# Mutational analysis of a minibinder against Chlamydiia FlgN

The surface of Chlamydiia FlgN covered by this 63-residue minibinder was largely helical, with hydrophobic patches lying among charged and polar side chains. All structures and effects on binding described here came from computational prediction, and none was measured.

Target sequence: MAEWVEINQALQHTLFKEIELRREILSNMNQQEYVLLIGDIGLKEELLQECNKLAGYLKEIVKKRGSFTRKLFDFLPPSTTGKSLDEVLDPLVEIEGETIHLYQKVKELIDKIHGQHLRNKSLHEMILREGPLEMNNPAIHSETVQGKKIKLITIDYPEEK

Starting binder: MSKEFDEFQRYQKKFLKSLRKQAKSSSSSSDQEKNRNEALAEFLRFQDAFGDLLKELDDKLDK

Backbone model:
């Protein structure tokens, strides 16, 4: 029982870190969308370097979560194999309820990040299809934020392999 | 390291290279447009690689 509690506490700490990290990733992806909308593609090396750093941290934290999750499942009957953590833990047991809560927050952030990814991809595809909207219909896409127009860039999208 | 993480980092480097090439463009407007188009294309590839990485990591959530 002490080992069960210790593994739950370690997993909770790992889940807390993952939640914080995924919020930072979502914030970075929101900033990428804003850069695309204002058309300032050429400035954002810092966002890209931050994204790379966050992705590395996420890879490591997901590995830790997997390790502690496997240790929890080692205490459980083989019939629980393939079930999610929130299906096998009891929400009425205080320490397990805390683990379930954090696990569900991670799931919520996964969904939010997926949605943001799809939105960023759709924005890119729109820019590629419509071309430089400033040249064709500049009134629709001209914004005078800080006294500058936002430029949309024409792309011949190269074929992917 | 996972294959998806290696691909993400490869495309991140390509996008950085395209951004730096765009920043150095001082020649004709044709060269500037080509460099912007290249940077946007690499950005899309980077975003796809990032999405692939996230999917791999998210598939490890026991569901």

The binder's first helix lay along the target stretch from G42 to K59. Its second helix shared part of that stretch and also reached target R22, M29, Q32 and side chains between Y103 and L128. Each mutant was built on and compared with the working design, initially the starting binder. Mutations always refer to the binder.

## L16→R + R45→N + D58→V

L16→R + R45→N + D58→V gave a poorer predicted binder. In helix 1, L16 had packed against target E45 and L48, whereas arginine only grazed target L48 and Q49. In helix 2, valine at 58 still touched target I110 but could not keep the salt bridge to target R22. Position 45 had no stable contact either way. The binder shifted, plausibly because of both losses.

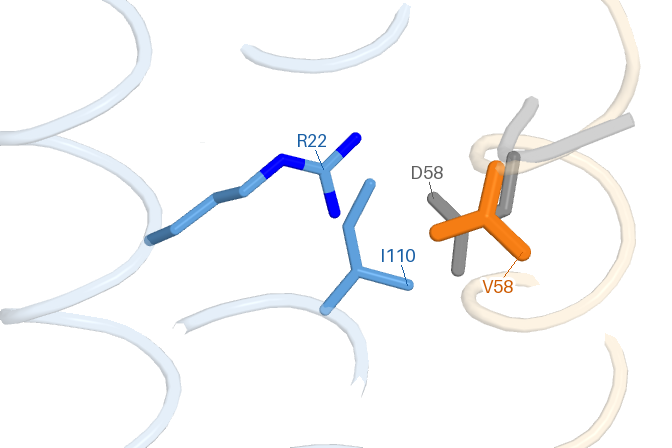
D58→V beside target R22 and I110, with the old side chain in gray, the new one in orange and target residues in blue. Each close-up shows one of several predicted models, with close polar atoms joined by dashes; the text follows the consensus of the predictions, so the two can differ.

## F5→M + L16→A + L61→D

With F5→M + L16→A + L61→D, the binder was much less likely to bind, by the model. No reliable complex emerged. F5 had covered target A55, G56 and K59, while L61, near the end of helix 2, had nestled among target R65, Y103, K107 and I110. Burying a carboxylate there may have been costly, although the reduced nonpolar surface at 5 and 16 could also have contributed.

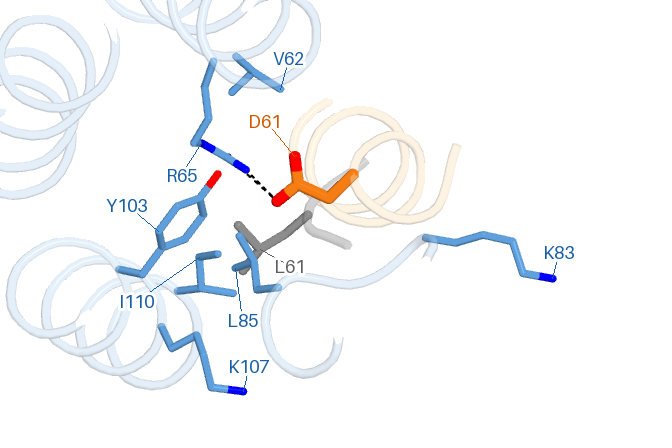
L61→D amid target V62, R65, Y103, K107 and I110.

## M1→V + K63→R

M1→V + K63→R left the prediction about level, and neither mutation was retained. Both lay at the binder's termini. Valine rested against target K59 as methionine had, and neither basic residue at 63 engaged the target consistently.

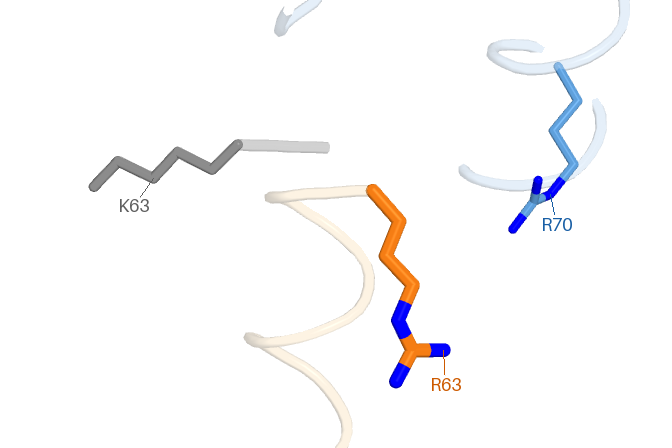
K63→R near target R70, with the old binder superimposed on the new pose.

## E33→A + F46→S

The mutant E33→A + F46→S underperformed in silico. From helix 2, F46 had packed against target L48 and C51, and the small, polar serine held neither. Because position 33 lacked a lasting contact before and after, removal of the ring was the likelier cause.

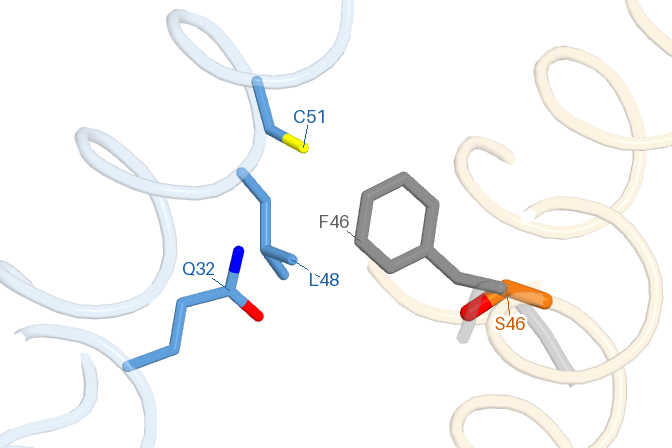
F46→S with target Q32, L48 and C51.

## L16→F + L40→D + R45→Y

L16→F + L40→D + R45→Y came out far behind in the prediction. The model could not place the binder with confidence. Aspartate put a charge where L40, in helix 2, had met the hydrophobic target I41, and phenylalanine added bulk where L16 had met target E45 and L48. Either could have disrupted packing; R45 had no regular partner on the target to lose.

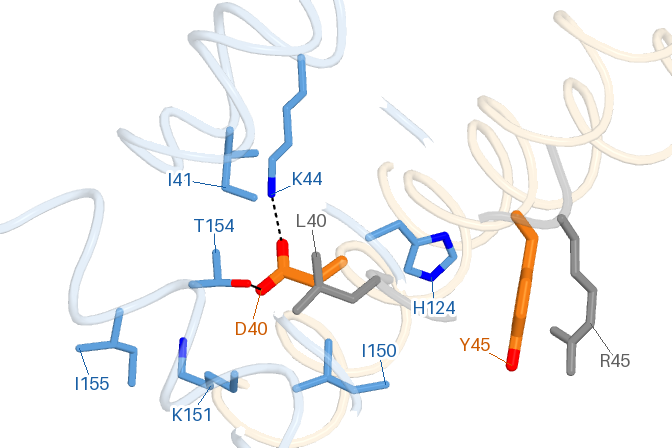
L40→D and R45→Y in the vicinity of target I41, K44 and H124.

## Q12→L + F46→L + F50→V

Q12→L + F46→L + F50→V was expected to hurt binding severely. No dependable pose was found. Q12 had lain against the polar target N52, while F46 and F50, a helical turn apart, had together covered target M29, L48 and C51. Shrinking both rings probably left this nonpolar patch underfilled, though the leucine at 12 may have shared the blame.

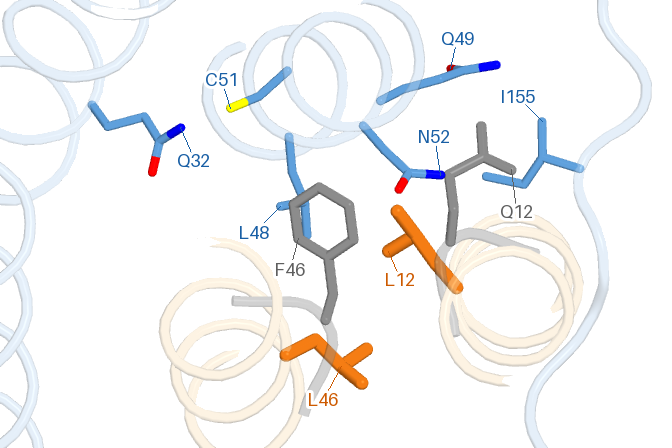
Q12→L and F46→L with target L48, Q49, C51 and N52.

## R45→P + D58→N

Introducing R45→P + D58→N produced a poorer predicted binder. Asparagine at 58 stayed against target I110, but its link to target R22 was a neutral hydrogen bond in place of the salt bridge. Position 45 again made no lasting contact, although proline tends to distort a helix. Lost charge pairing and backbone strain were both plausible explanations.

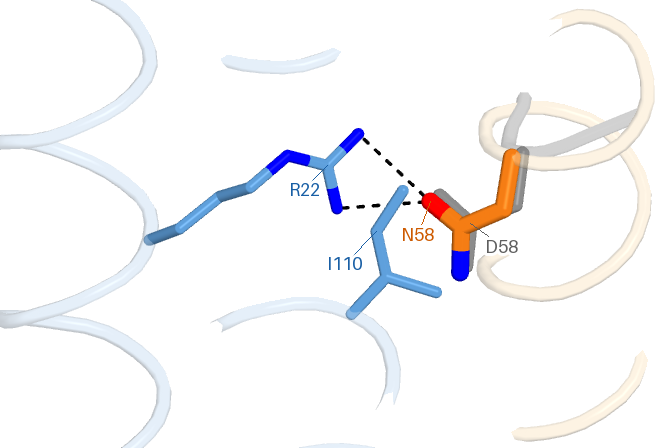
D58→N next to target R22 and I110.

## L19→G + R45→K

L19→G + R45→K made the design less likely to bind, by the model. L19, in helix 1, had rested on the target loop at G42, and glycine gave up that contact. Glycine also destabilizes helices, so it seemed a stronger suspect than the conservative change at 45, which remained without a target partner.

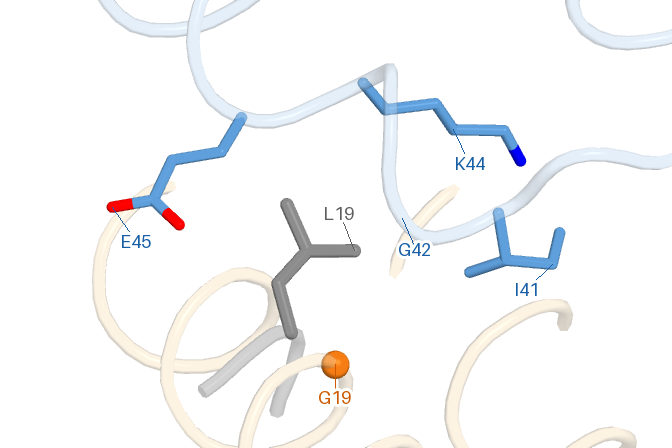
L19→G facing target I41, G42, K44 and E45.

## F43→A + D48→N + L61→M

F43→A + D48→N + L61→M came out far ahead in the prediction and became the working design. Methionine at 61 kept the leucine's contacts with target R65, Y103, K107 and I110, added target V106, and formed a backbone hydrogen bond with target Y103. Its longer, flexible side chain may have fitted this pocket more closely.

Midway along helix 2, alanine at 43 retained target H124 but gave up the ring's contacts with target Q32 and L36. The salt bridge from 48 to target K121 became a hydrogen bond, and binder Q47 switched its hydrogen bond from target Q32 to H117. The gain could not be assigned to any one mutation.

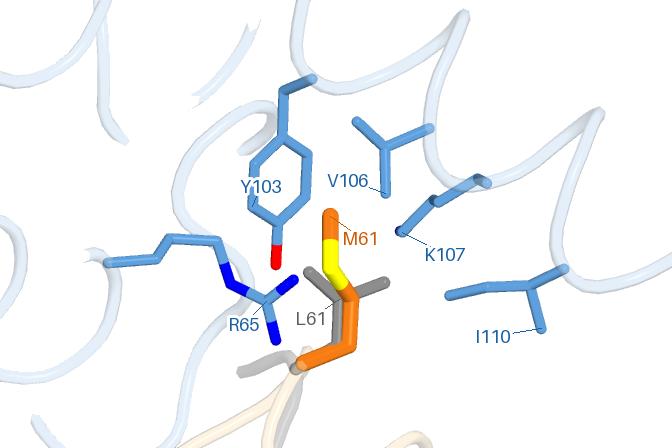
L61→M among target R65, Y103, V106, K107 and I110.

## F46→R + L57→H

Relative to the new working design, F46→R + L57→H was a much poorer predicted binder. Its placement on the target was unresolved. F46 had contacted target L48, and L57, late in helix 2, had packed against target L58, K59 and V62. A charged and a polar side chain were presumably ill suited to these largely hydrophobic sites.

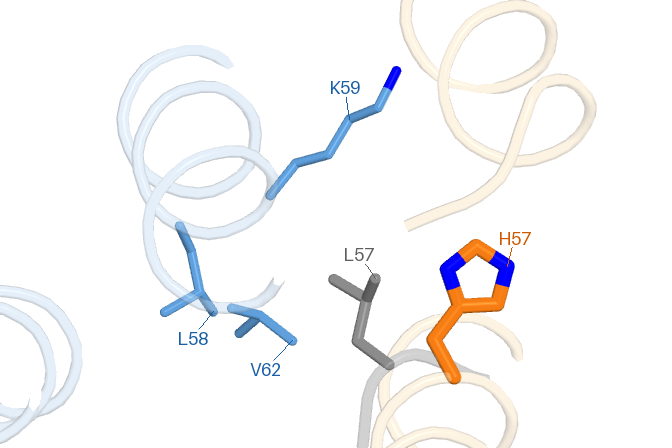
L57→H opposite target L58, K59 and V62.

## S2→A + Q47→R

S2→A + Q47→R fell behind in the prediction. Alanine lost only the serine's glancing contact with target K59. Arginine at 47 stayed against target N120 and K121 but traded the hydrogen bond to target H117 for bonds to target Q32 and H124. Binder N48 meanwhile lost its bond to target K121. A positive charge beside that lysine may have outweighed the new interactions.

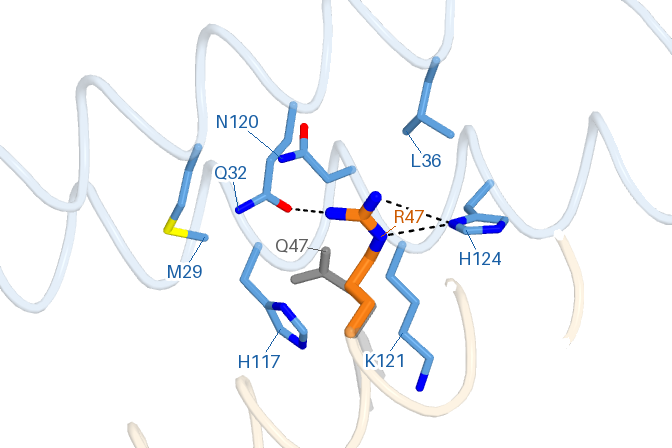
Q47→R surrounded by target Q32, H117, N120, K121 and H124.

## F5→Y + F8→Y + G51→V

The combination F5→Y + F8→Y + G51→V underperformed badly in silico. It yielded no trustworthy complex. The helix 1 phenylalanines had lain over target C51, N52, A55, G56 and K59, where added hydroxyls might have lacked room or partners. Valine could also have crowded the spot where G51, in helix 2, had just brushed target H117.

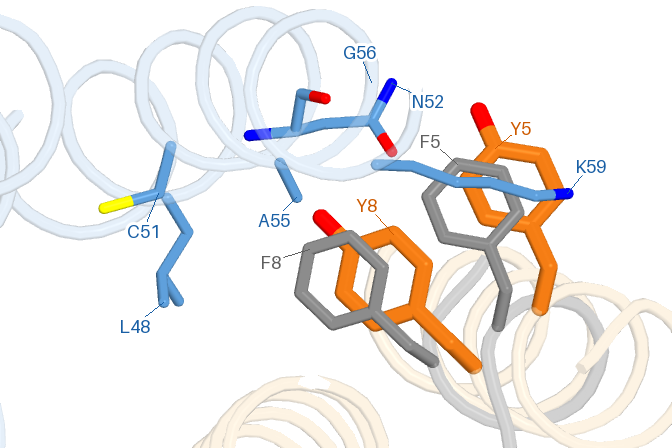
F5→Y and F8→Y along target C51, N52, A55, G56 and K59.

## F5→W + L57→V + D58→N

F5→W + L57→V + D58→N was expected to hurt binding. Tryptophan preserved the contacts with target A55, G56 and K59, although neighbouring binder F8 lost target C51. The shorter valine at 57 kept target L58 and V62 but no longer reached K59. Asparagine again reduced the salt bridge with target R22 to a hydrogen bond, reinforcing the inference that charge mattered at 58.

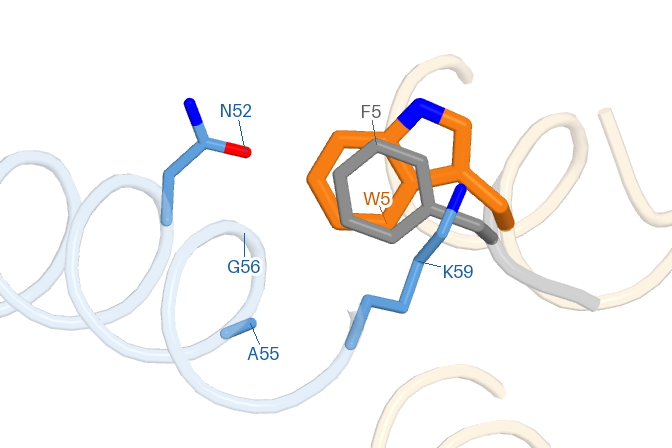
F5→W over target N52, A55, G56 and K59.

## Q9→H + E33→L + D58→W

With Q9→H + E33→L + D58→W, binding became far less likely, by the model. The binder had no convincing pose. Q9 had hydrogen-bonded to target N52, while E33 had made no persistent contact. Tryptophan at 58 brought bulk and no charge to the site beside target R22 and I110, which may have been the main problem.

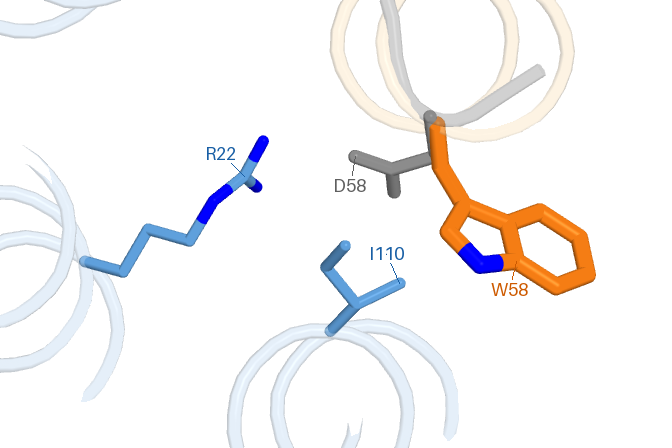
D58→W alongside target R22 and I110.

## F8→L + L44→S + K60→V

F8→L + L44→S + K60→V yielded a poorer predicted binder. Leucine at 8 lost target C51 and A55 and only skimmed N52. In helix 2, serine at 44 abandoned target H124, E125 and L128, while valine at 60 left target V62 and merely grazed R65. The pose moved, probably because packing had thinned in several places at once.

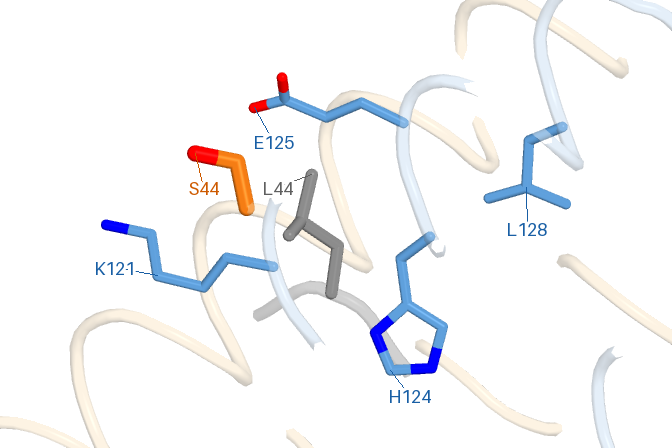
L44→S with target K121, H124, E125 and L128.

## Q12→T + F15→L

Q12→T + F15→L outperformed the working design in silico and replaced it. Threonine at 12 kept the packing against target N52 and added a hydrogen bond to it, while binder Q9 lost its own bond to that residue. A short, hydroxyl-bearing side chain may have suited the asparagine well. One turn further along helix 1, leucine at 15 retained target L48 but released target I41 and K44. Binder Q47 also regained its hydrogen bond to target Q32. The separate contributions of the mutations remained unknown.

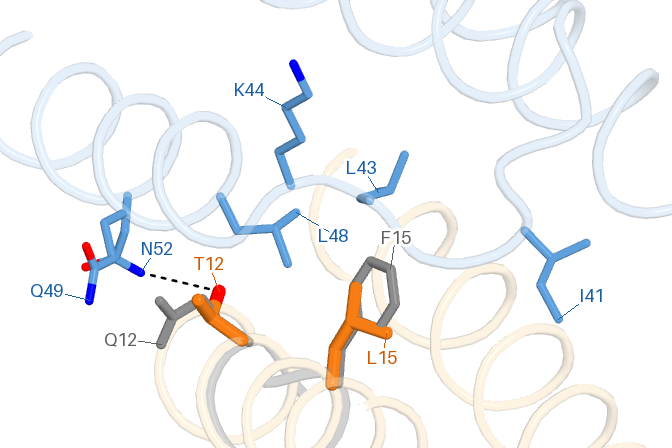
Q12→T and F15→L near target I41, K44, L48 and N52.

## F46→V + L53→Q

Against this updated design, F46→V + L53→Q came out far behind in the prediction. Valine still touched target L48 but lost C51, and glutamine at 53, in helix 2, dropped the leucine's marginal contact with target A55. The binder shifted, and binder F8 lost target C51 as well. Poor coverage of that patch was a likely cause, although L53 may also have supported the binder's fold.

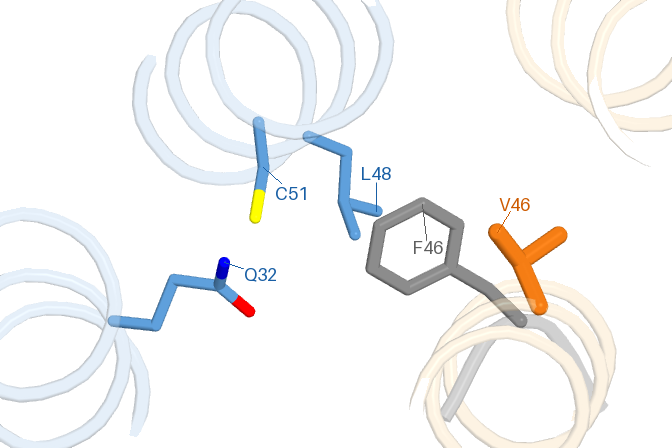
F46→V beside target Q32, L48 and C51.

## F46→M + K60→E

F46→M + K60→E underperformed in silico. Methionine held target L48 but not C51, suggesting that a flexible chain could not substitute for the broad ring. Glutamate at 60 packed against target V62 as lysine had, so any effect of the charge reversal was not evident from the contacts.

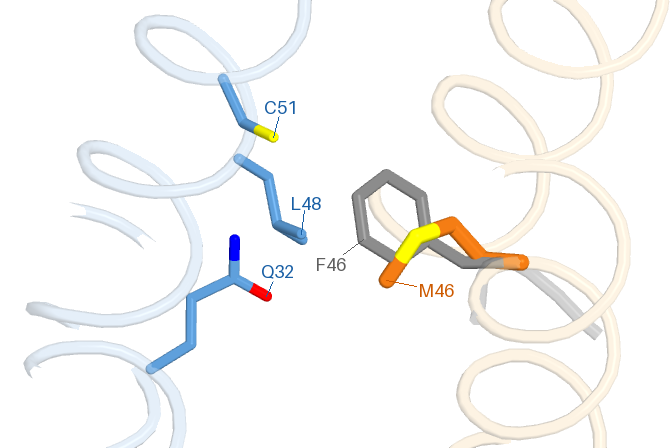
F46→M facing target Q32, L48 and C51.

## L16→V + L40→T

L16→V + L40→T was expected neither to help nor to hurt appreciably, and the working design was kept. Valine at 16 retained target E45 while losing L48. Threonine at 40 kept target I127 and exchanged I41 for L128. Both positions thus appeared to tolerate a somewhat smaller, uncharged, branched side chain.

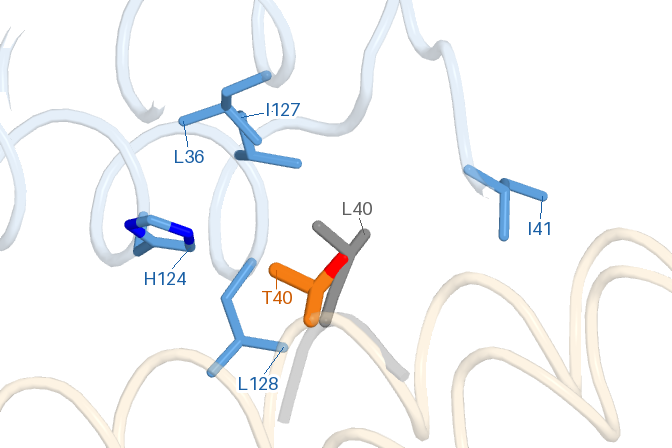
L40→T among target I41, H124, I127 and L128.

## The resulting design

The best design carried Q12→T + F15→L + F43→A + D48→N + L61→M. It was a far better predicted binder than the starting sequence, and its interface was modelled with confidence.

Final binder: MSKEFDEFQRYTKKLLKSLRKQAKSSSSSSDQEKNRNEALAEALRFQNAFGDLLKELDDKMDK

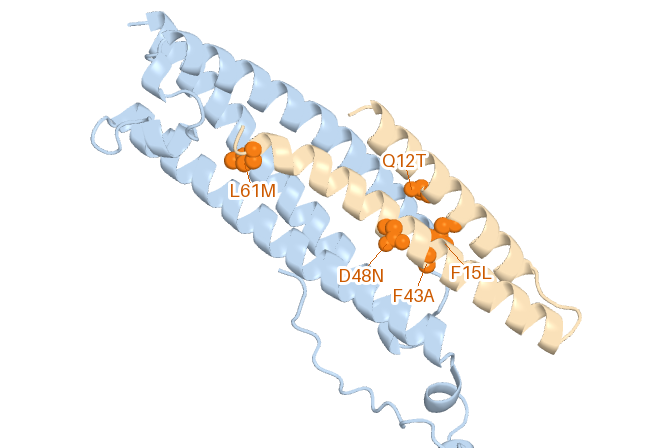
The whole final complex, with the target in pale blue, the binder in pale orange and side chains that differ from the start as orange spheres.

## What FlgN favored in a binder

Because mutations were made in groups, preferences at single positions remained inferences. The predictions favored a hydrophobic core of binder F46 and F50 over target M29, L48 and C51, extended by binder F5 and F8 toward target A55 and G56. Every mutant that replaced one of these rings fell behind. Near the end of helix 2, they favored leucine at 57 against target L58 and V62, and methionine at 61 in the pocket around target Y103, V106 and I110.

The preferred polar contacts paired binder D58 with target R22, binder T12 with target N52, and binder Q47 and N48 with target Q32 and K121, respectively. The salt bridge from binder R20 to target E45 was retained but never varied. Smaller side chains were accommodated at binder positions 15 and 43, and modest reductions at 16 and 40.

The predictions argued against introducing charge at binder positions 16, 40, 46, 47 or 61, removing it at 58, trading the leucines at 19 and 44 for very small residues, or placing proline or glycine within the helices.